# Shaping a minibinder for a bacterial sulfur carrier protein

The target is the sulfur carrier subunit of bacterial molybdopterin synthase: MLEVLAMLITVQIPSSLRAECGGSAQLEVSAENVQQALDELQRTQPQLYRNVCDETGSLRKHMNLFVNESLLNRRDGPQTELRSGDTLFIMTAVSGG

Our starting point is this 72-residue minibinder: ENEEEDENVSASELLQARVYLKFLIYLLEQSDDPEKVYKDMSKRFTKDLANSKIVKKFLKLFKKVFKKFKAQ

Computed backbone of the complex, before any changes:
């Protein structure tokens, strides 16, 4: 049986959150849209996910997502289609300073 | 020798740097304290990217963006 991992997406993790996923600067997920990528992170990286989304699955206020160079709208962003080789950037608006 | 410096830079690191630059622009437009945004994002960008050549190149772009923002 062939694996159904057709859409390999790179997730880039900001340094402030890397401790929540074992120190990794990036992760790979299989996903066809942003919501599926977030769902996969919830399953495989729950500590990271908790910092990115709240209990309802909504993106936390200080978090922003890019697909490649496009900043995602909070409402319509989760439906954004992903293609193999795309990068999902997790960005935080909050500074440590 | 100043050969092929861009060949030591991965496409993913360049993409990341461009994303940080776009995020800087977004945050400057949202902020009551654009100088703090500029300083904080420059520091975070330096921490988040490992490649010093990309960091050096893009910090110049960060400065240009901030100067243009202030001039408006």
């Amino acid at each position: 049986m062939l694996e159904v991992l057709a859409m390999l997406i790179t997730v880039q993790i900001p340094s402030s959150l890397r401790a929540e996923c074992g120190g990794s600067a990036q992760l790979e997920v299989s996903a066809e849209n942003v919501q599926q990528a977030l769902d996969e992170l919830q399953r495989t990286q729950p500590q990271l996910y908790r910092n990115v989304c709240d209990e309802t699955g909504s993106l936390r206020k200080h978090m922003n997502l890019f697909v490649n160079e496009s900043l995602l709208n909070r409402r319509d962003g989760p439906q954004t289609e992903l293609r193999s080789g795309d990068t999902l950037f997790i960005m935080t608006a909050v500074s440590g300073g | 020798e100043n050969e092929e410096e861009d060949e030591n830079v991965s496409a993913s690191e360049l993409l990341q740097a461009r994303v940080y630059l776009k995020f800087l622009i977004y945050l400057l437009e949202q902020s009551d304290d654009p100088e703090k945004v500029y300083k904080d994002m420059s520091k975070r960008f330096t921490k988040d990217l490992a490649n010093s050549k990309i960091v050096k190149k893009f910090l110049k772009l960060f400065k240009k963006v901030f100067k243009k923002f202030k001039a408006q």

The site centres on target strands bearing Phe66, Phe89 and Met91, bordered by loop residues such as Glu69, Leu71 and Ala93. The binder's first helix lays Val19 and Phe23 across this surface, while Arg18 and Lys22 form salt bridges with the target's Glu69. From the second helix, Arg44 and Asp48 hydrogen-bond to the target's Thr92 and Ser15, respectively.

Every structure and binding effect here is inferred by computation, and none has been observed experimentally. Each round tests replacements in the binder against the parent, the best design so far.

## Phe23Val and Tyr26Leu

We begin with Phe23Val and Tyr26Leu, and predicted binding is sharply reduced. The Phe23 ring spans the target's Asn64, Phe66, Met91, Thr92 and Ala93, whereas valine reaches only Phe66 and Met91. Leu26 still meets the target's Leu71. Lost coverage at position 23 is a plausible cause, although the replacements are not tested separately.

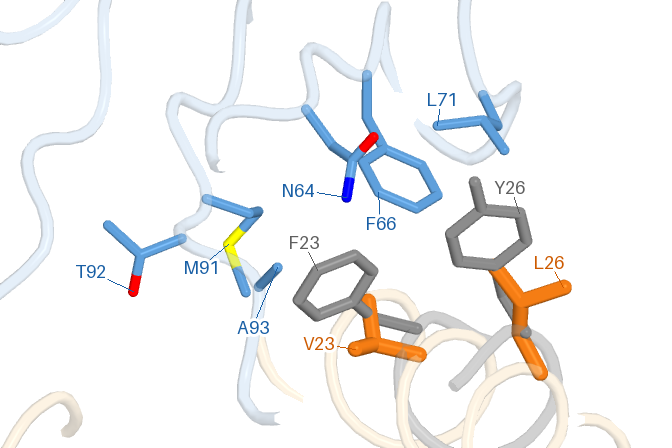
Phe23Val and Tyr26Leu near the target's Phe66, Leu71 and Met91, with old side chains gray, new ones orange and target residues blue. Dashes in these pictures mark polar contacts in a single prediction; the description keeps to bonds found in a majority of the models.

## Asp40His

Asp40His, in the second helix, is predicted to be neutral. The aspartate has no lasting contact with the target, while histidine touches its Val94, as does the binder's Met41 now. Extra contact alone is evidently not enough, and the parent stays.

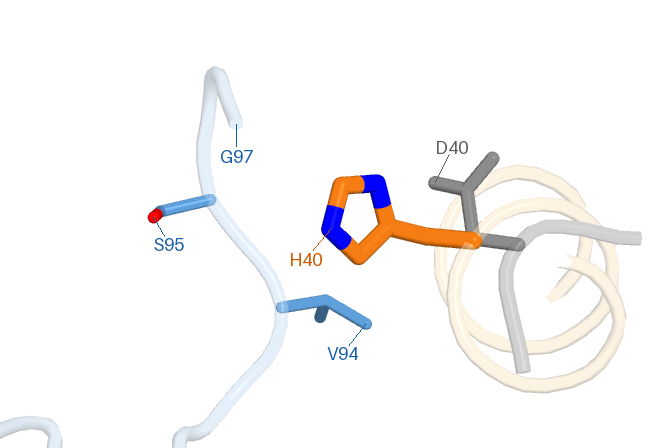
Asp40His beside the target's Val94, Ser95 and Gly97.

## Gln16Tyr

Gln16Tyr is predicted to be beneficial. In the first helix, glutamine rests against the target's Phe89; tyrosine keeps that contact and extends to Gln12. An aromatic ring with a polar tip plausibly suits these neighbours, one hydrophobic and one polar. This design becomes the parent.

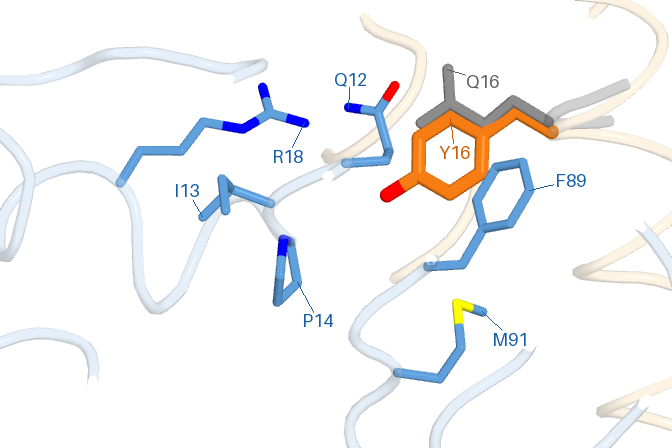
Gln16Tyr with the target's Gln12 and Phe89.

## Asn8Glu and Tyr16Met

Together, Asn8Glu and Tyr16Met are expected to hurt. Position 8 makes no persistent target contact with either side chain. Methionine keeps the target's Phe89 but gives up Gln12, which makes position 16 the likelier culprit.

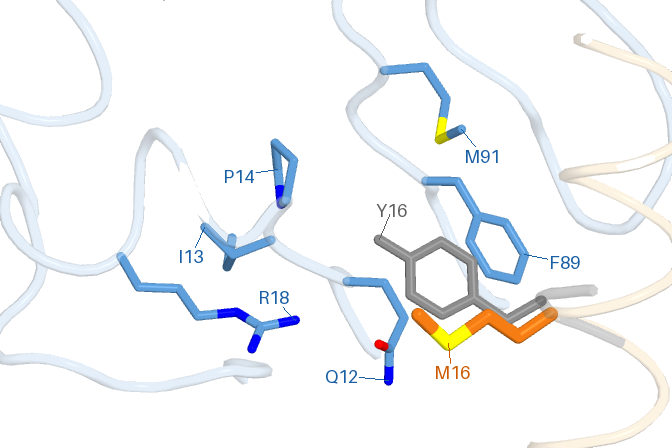
Tyr16Met near the target's Gln12 and Phe89.

## Tyr16Asp

With Tyr16Asp, predicted binding is greatly reduced. Aspartate loses the target's Gln12 and only grazes Phe89, probably being too short and too charged for an aromatic surface. The binder's Val19 also loses the target's Met91, and a new hydrogen bond from Arg44 to the target's Ala93 backbone does not compensate.

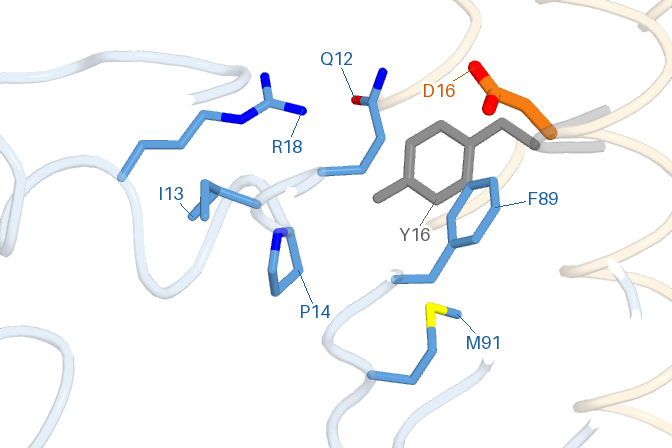
Tyr16Asp alongside the target's Gln12, Phe89 and Met91.

## Tyr16Asn

Tyr16Asn is predicted to be harmful. Asparagine holds on to the target's Phe89 but misses Gln12, and the binder's Val19 again parts from Met91. The penalty is smaller than for the similarly sized aspartate, suggesting that charge adds to the cost of shortening this side chain.

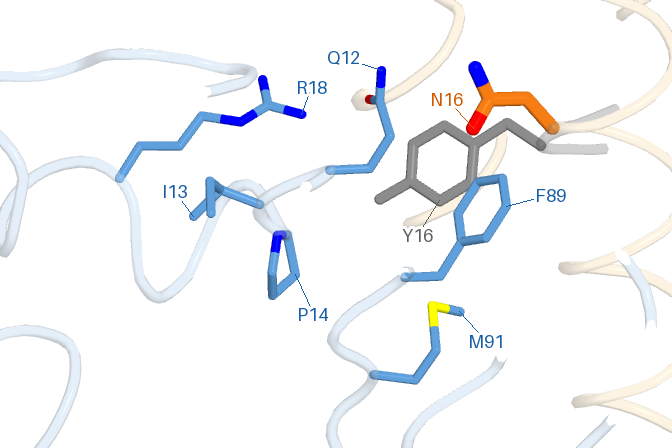
Tyr16Asn with the target's Gln12, Phe89 and Met91.

## Tyr26Arg and Asp48Asn

The pair Tyr26Arg and Asp48Asn is predicted to be strongly deleterious. Arg26 still lies against the target's Leu71, but brings a charge to a hydrophobic partner. In the parent, Asp48 touches the target's Pro14, hydrogen-bonds to both side chain and backbone of Ser15, and uses its own backbone to bond with the target's Arg18. Asparagine retains only the Ser15 side-chain bond, and the binder's Tyr16 loses Gln12 too. Either replacement could be responsible.

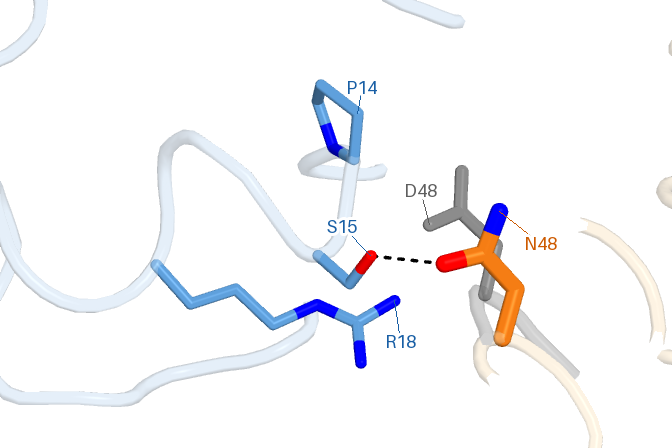
Asp48Asn beside the target's Pro14, Ser15 and Arg18.

## Val19Ser and Tyr26Phe

Next come Val19Ser and Tyr26Phe, which are expected to hurt badly. The parent's Val19 nestles among the target's Phe66, Glu69, Phe89 and Met91, and Tyr26 meets Leu71. The variant cannot be placed reliably on the target, so its contacts are unknown. A small polar serine in a largely hydrophobic patch is the natural suspect, though that is only chemical reasoning.

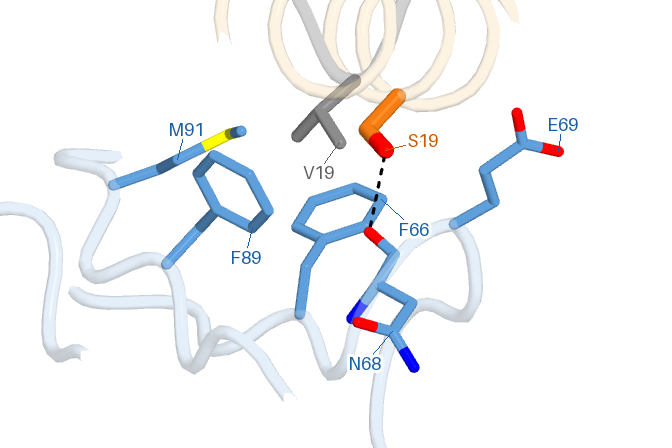
Val19Ser with the target's Phe66, Glu69, Phe89 and Met91.

## Lys36Ser

Lys36Ser leaves predicted binding essentially unchanged. This second-helix lysine touches Gly97 at the tip of the target's tail, while serine finds no regular partner. The contact appears dispensable, and the parent is kept.

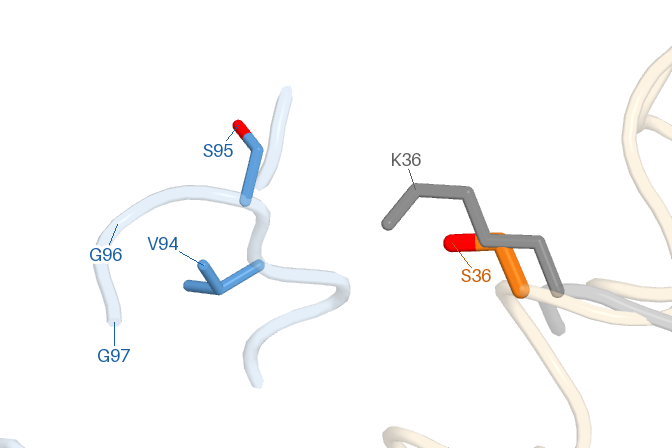
Lys36Ser near the target's Val94 through Gly97.

## Tyr16Trp

Tyr16Trp is predicted to be very harmful. Tryptophan meets the target's Gln12 and Phe89 just as tyrosine does, so the contacts do not explain the loss. Perhaps the larger ring fits awkwardly.

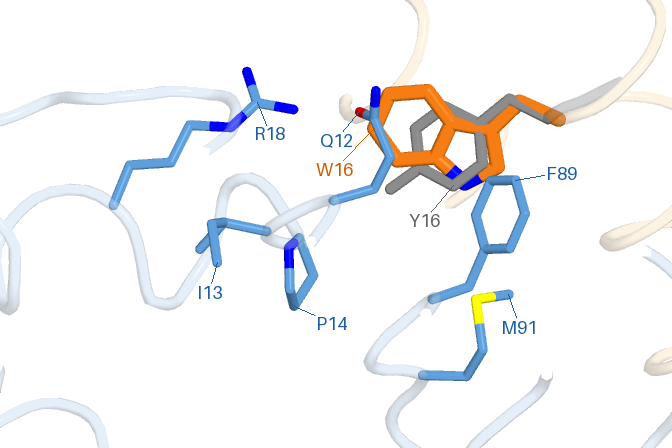
Tyr16Trp with the target's Gln12 and Phe89.

## Lys36Thr

Lys36Thr is predicted to be harmless, though no improvement, so the parent stands. Like serine, threonine lets go of the target's Gly97, reinforcing the idea that this end of the tail contributes little.

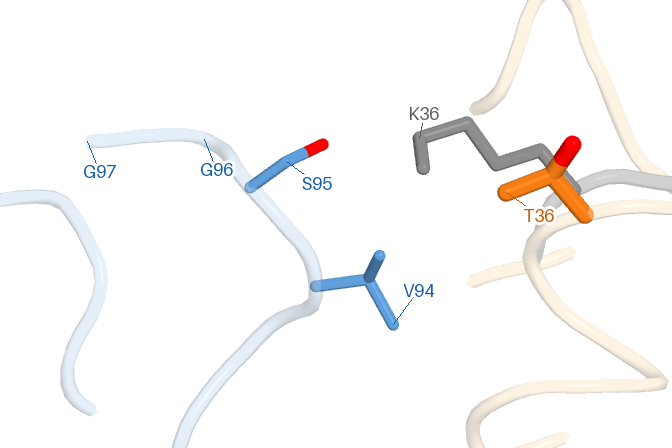
Lys36Thr near the target's Val94 through Gly97.

## Tyr16Phe and Asp40Glu

When Tyr16Phe is combined with Asp40Glu, predicted binding is reduced. Phenylalanine keeps the target's Phe89 but, lacking the hydroxyl, no longer reaches Gln12. Glu40 settles against the target's Val94, which aspartate only brushes. The binder's Lys36 also gains Val94 and a bond to the Ser95 backbone, and Arg44 bonds to the Ala93 backbone. Losing the hydroxyl may outweigh these gains, but the pairing leaves that uncertain.

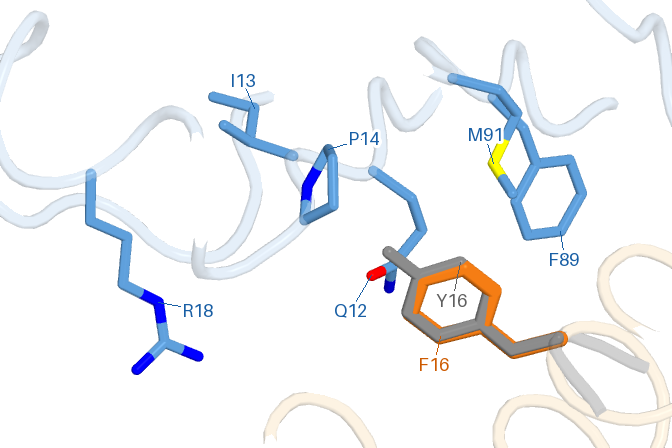
Tyr16Phe beside the target's Gln12 and Phe89.

## Tyr26Pro

Tyr26Pro is expected to hurt severely. Proline scarcely reaches the target's Leu71, where tyrosine makes firm contact. It also lacks the backbone hydrogen that a helix needs, so it may distort the binder's main contact helix.

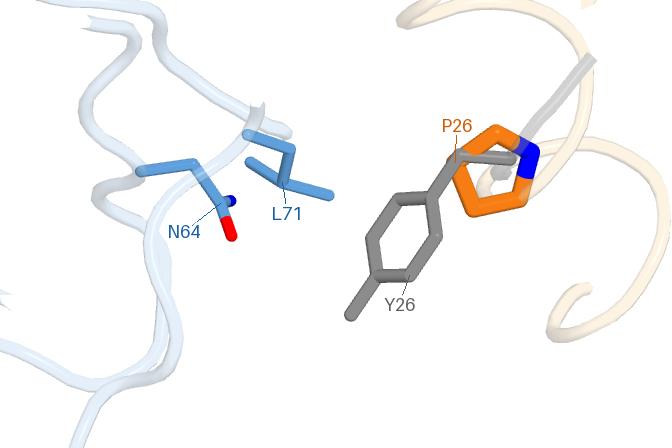
Tyr26Pro with the target's Asn64 and Leu71.

## Tyr16Trp and Lys22His

For Tyr16Trp with Lys22His, predicted binding is steeply reduced. Tryptophan again keeps the target's Gln12 and Phe89. His22 stays against Phe66 and Glu69, but trades lysine's salt bridge to Glu69 for a hydrogen bond. Since tryptophan alone carries a large predicted penalty, we cannot tell what histidine costs.

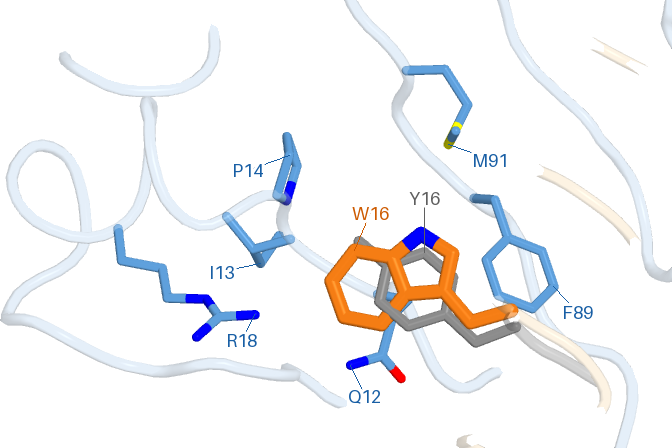
Tyr16Trp near the target's Gln12 and Phe89.

## Tyr20His and Asp40Glu

Tyr20His with Asp40Glu is predicted to be helpful. Histidine preserves tyrosine's contact with the target's Met91. The longer Glu40 leans on the target's Val94, joined by the binder's Lys36 and Val37, while Arg44 adds a hydrogen bond to the Ala93 backbone. A closer fit around the base of the tail may explain the gain, although neither replacement is tested alone. Both are carried into the new parent.

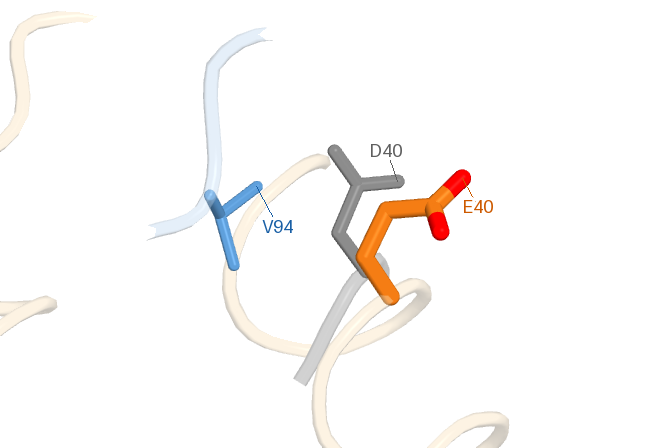
Asp40Glu beside the target's Val94.

## Val19Thr and Asp48Glu

Val19Thr and Asp48Glu are jointly predicted to be deleterious. Threonine keeps valine's hydrophobic partners and adds a hydrogen bond to the target's Asn68 backbone. Glu48 still bonds to the target's Ser15 but loses Pro14 and Arg18. The binder's Phe23 and Arg44 both lose Ala93, despite small gains elsewhere. The longer acid may displace the second helix, or threonine may be too polar for its surroundings.

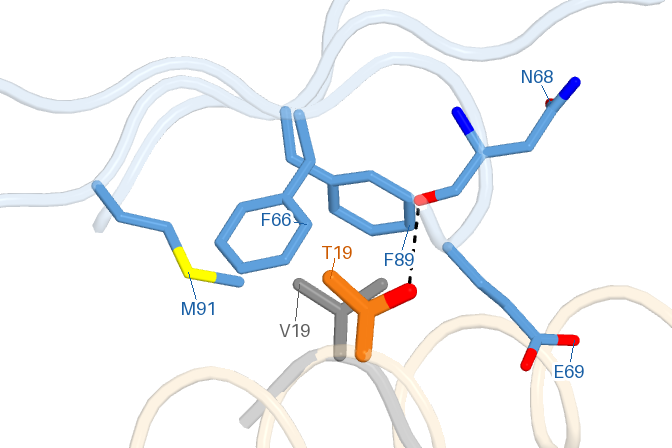
Val19Thr among the target's Phe66, Asn68, Phe89 and Met91.

## Tyr16Asn and Leu27Gln

With Tyr16Asn and Leu27Gln, predicted binding is about unchanged. Asn16 keeps the target's Phe89 but loses Gln12, and the binder's Val19 and Arg44 shed some contacts. Gln27 retains leucine's contact with the target's Ala93 and adds a hydrogen bond to the Val94 backbone. Gains and losses may be cancelling, and the parent remains.

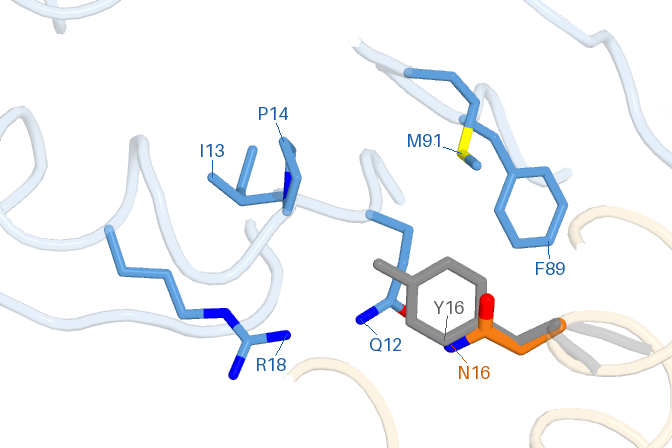
Tyr16Asn near the target's Gln12 and Phe89.

## Tyr16Asn

On its own in this parent, Tyr16Asn is expected to hurt. The target's Gln12 is lost again, and the binder's Asp48 leaves Pro14, although Leu15 picks up Asn68. Comparison with the previous round suggests that Leu27Gln offsets the penalty, perhaps through its hydrogen bond to the target's backbone.

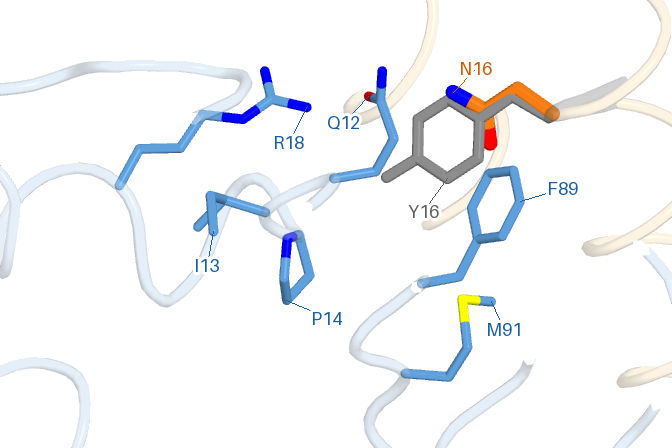
Tyr16Asn with the target's Gln12, Pro14 and Phe89.

## Val19Phe

Val19Phe is predicted to be highly deleterious. The ring meets the same target residues as valine: Phe66, Phe89 and Met91. However, the binder's Arg18 loses its close fit against Glu69, and Lys22 loses both Phe66 and its bond to the Glu69 backbone. The extra bulk probably props the helix away from the target.

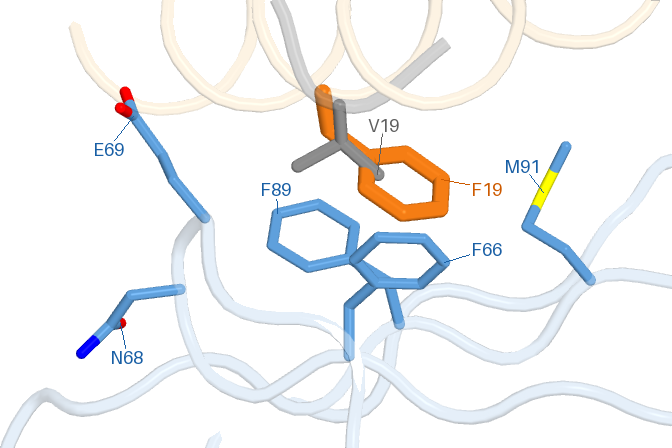
Val19Phe among the target's Phe66, Glu69, Phe89 and Met91.

## What this target wants from a binder

The best design carries Gln16Tyr, Tyr20His and Asp40Glu. Its interface is modelled with confidence, and its predicted binding is greatly improved over the start.

Here is its sequence: ENEEEDENVSASELLYARVHLKFLIYLLEQSDDPEKVYKEMSKRFTKDLANSKIVKKFLKLFKKVFKKFKAQ

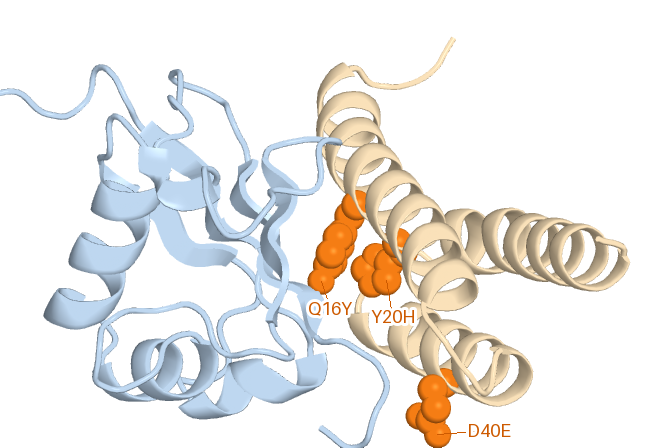
The final complex, with the target pale blue, the binder pale orange and side chains that differ from the start as orange spheres.

The predictions favor a first helix that fits closely over the target's Phe66, Phe89 and Met91. That means a compact hydrophobic residue at binder position 19 and probably a broad aromatic ring at 23. At 16 they favor tyrosine, spanning the target's Phe89 and Gln12. Tyr26 covers the target's Leu71, and the positive Arg18 and Lys22 pair with its Glu69, although the salt bridges are never tested in isolation.

On the second helix, the predictions favor keeping Asp48 at the target's Ser15, with Arg44 bonding to the backbone of Thr92 and Ala93. Glu40 beside the target's Val94 is favored in combination with His20. Position 36 tolerates small polar residues, and glutamine at 27 deserves a test of its own.

They argue against short polar side chains or tryptophan at 16, extra bulk at 19 and proline at 26. Less certainly, they also disfavor polarity at 19 and a smaller side chain at 23.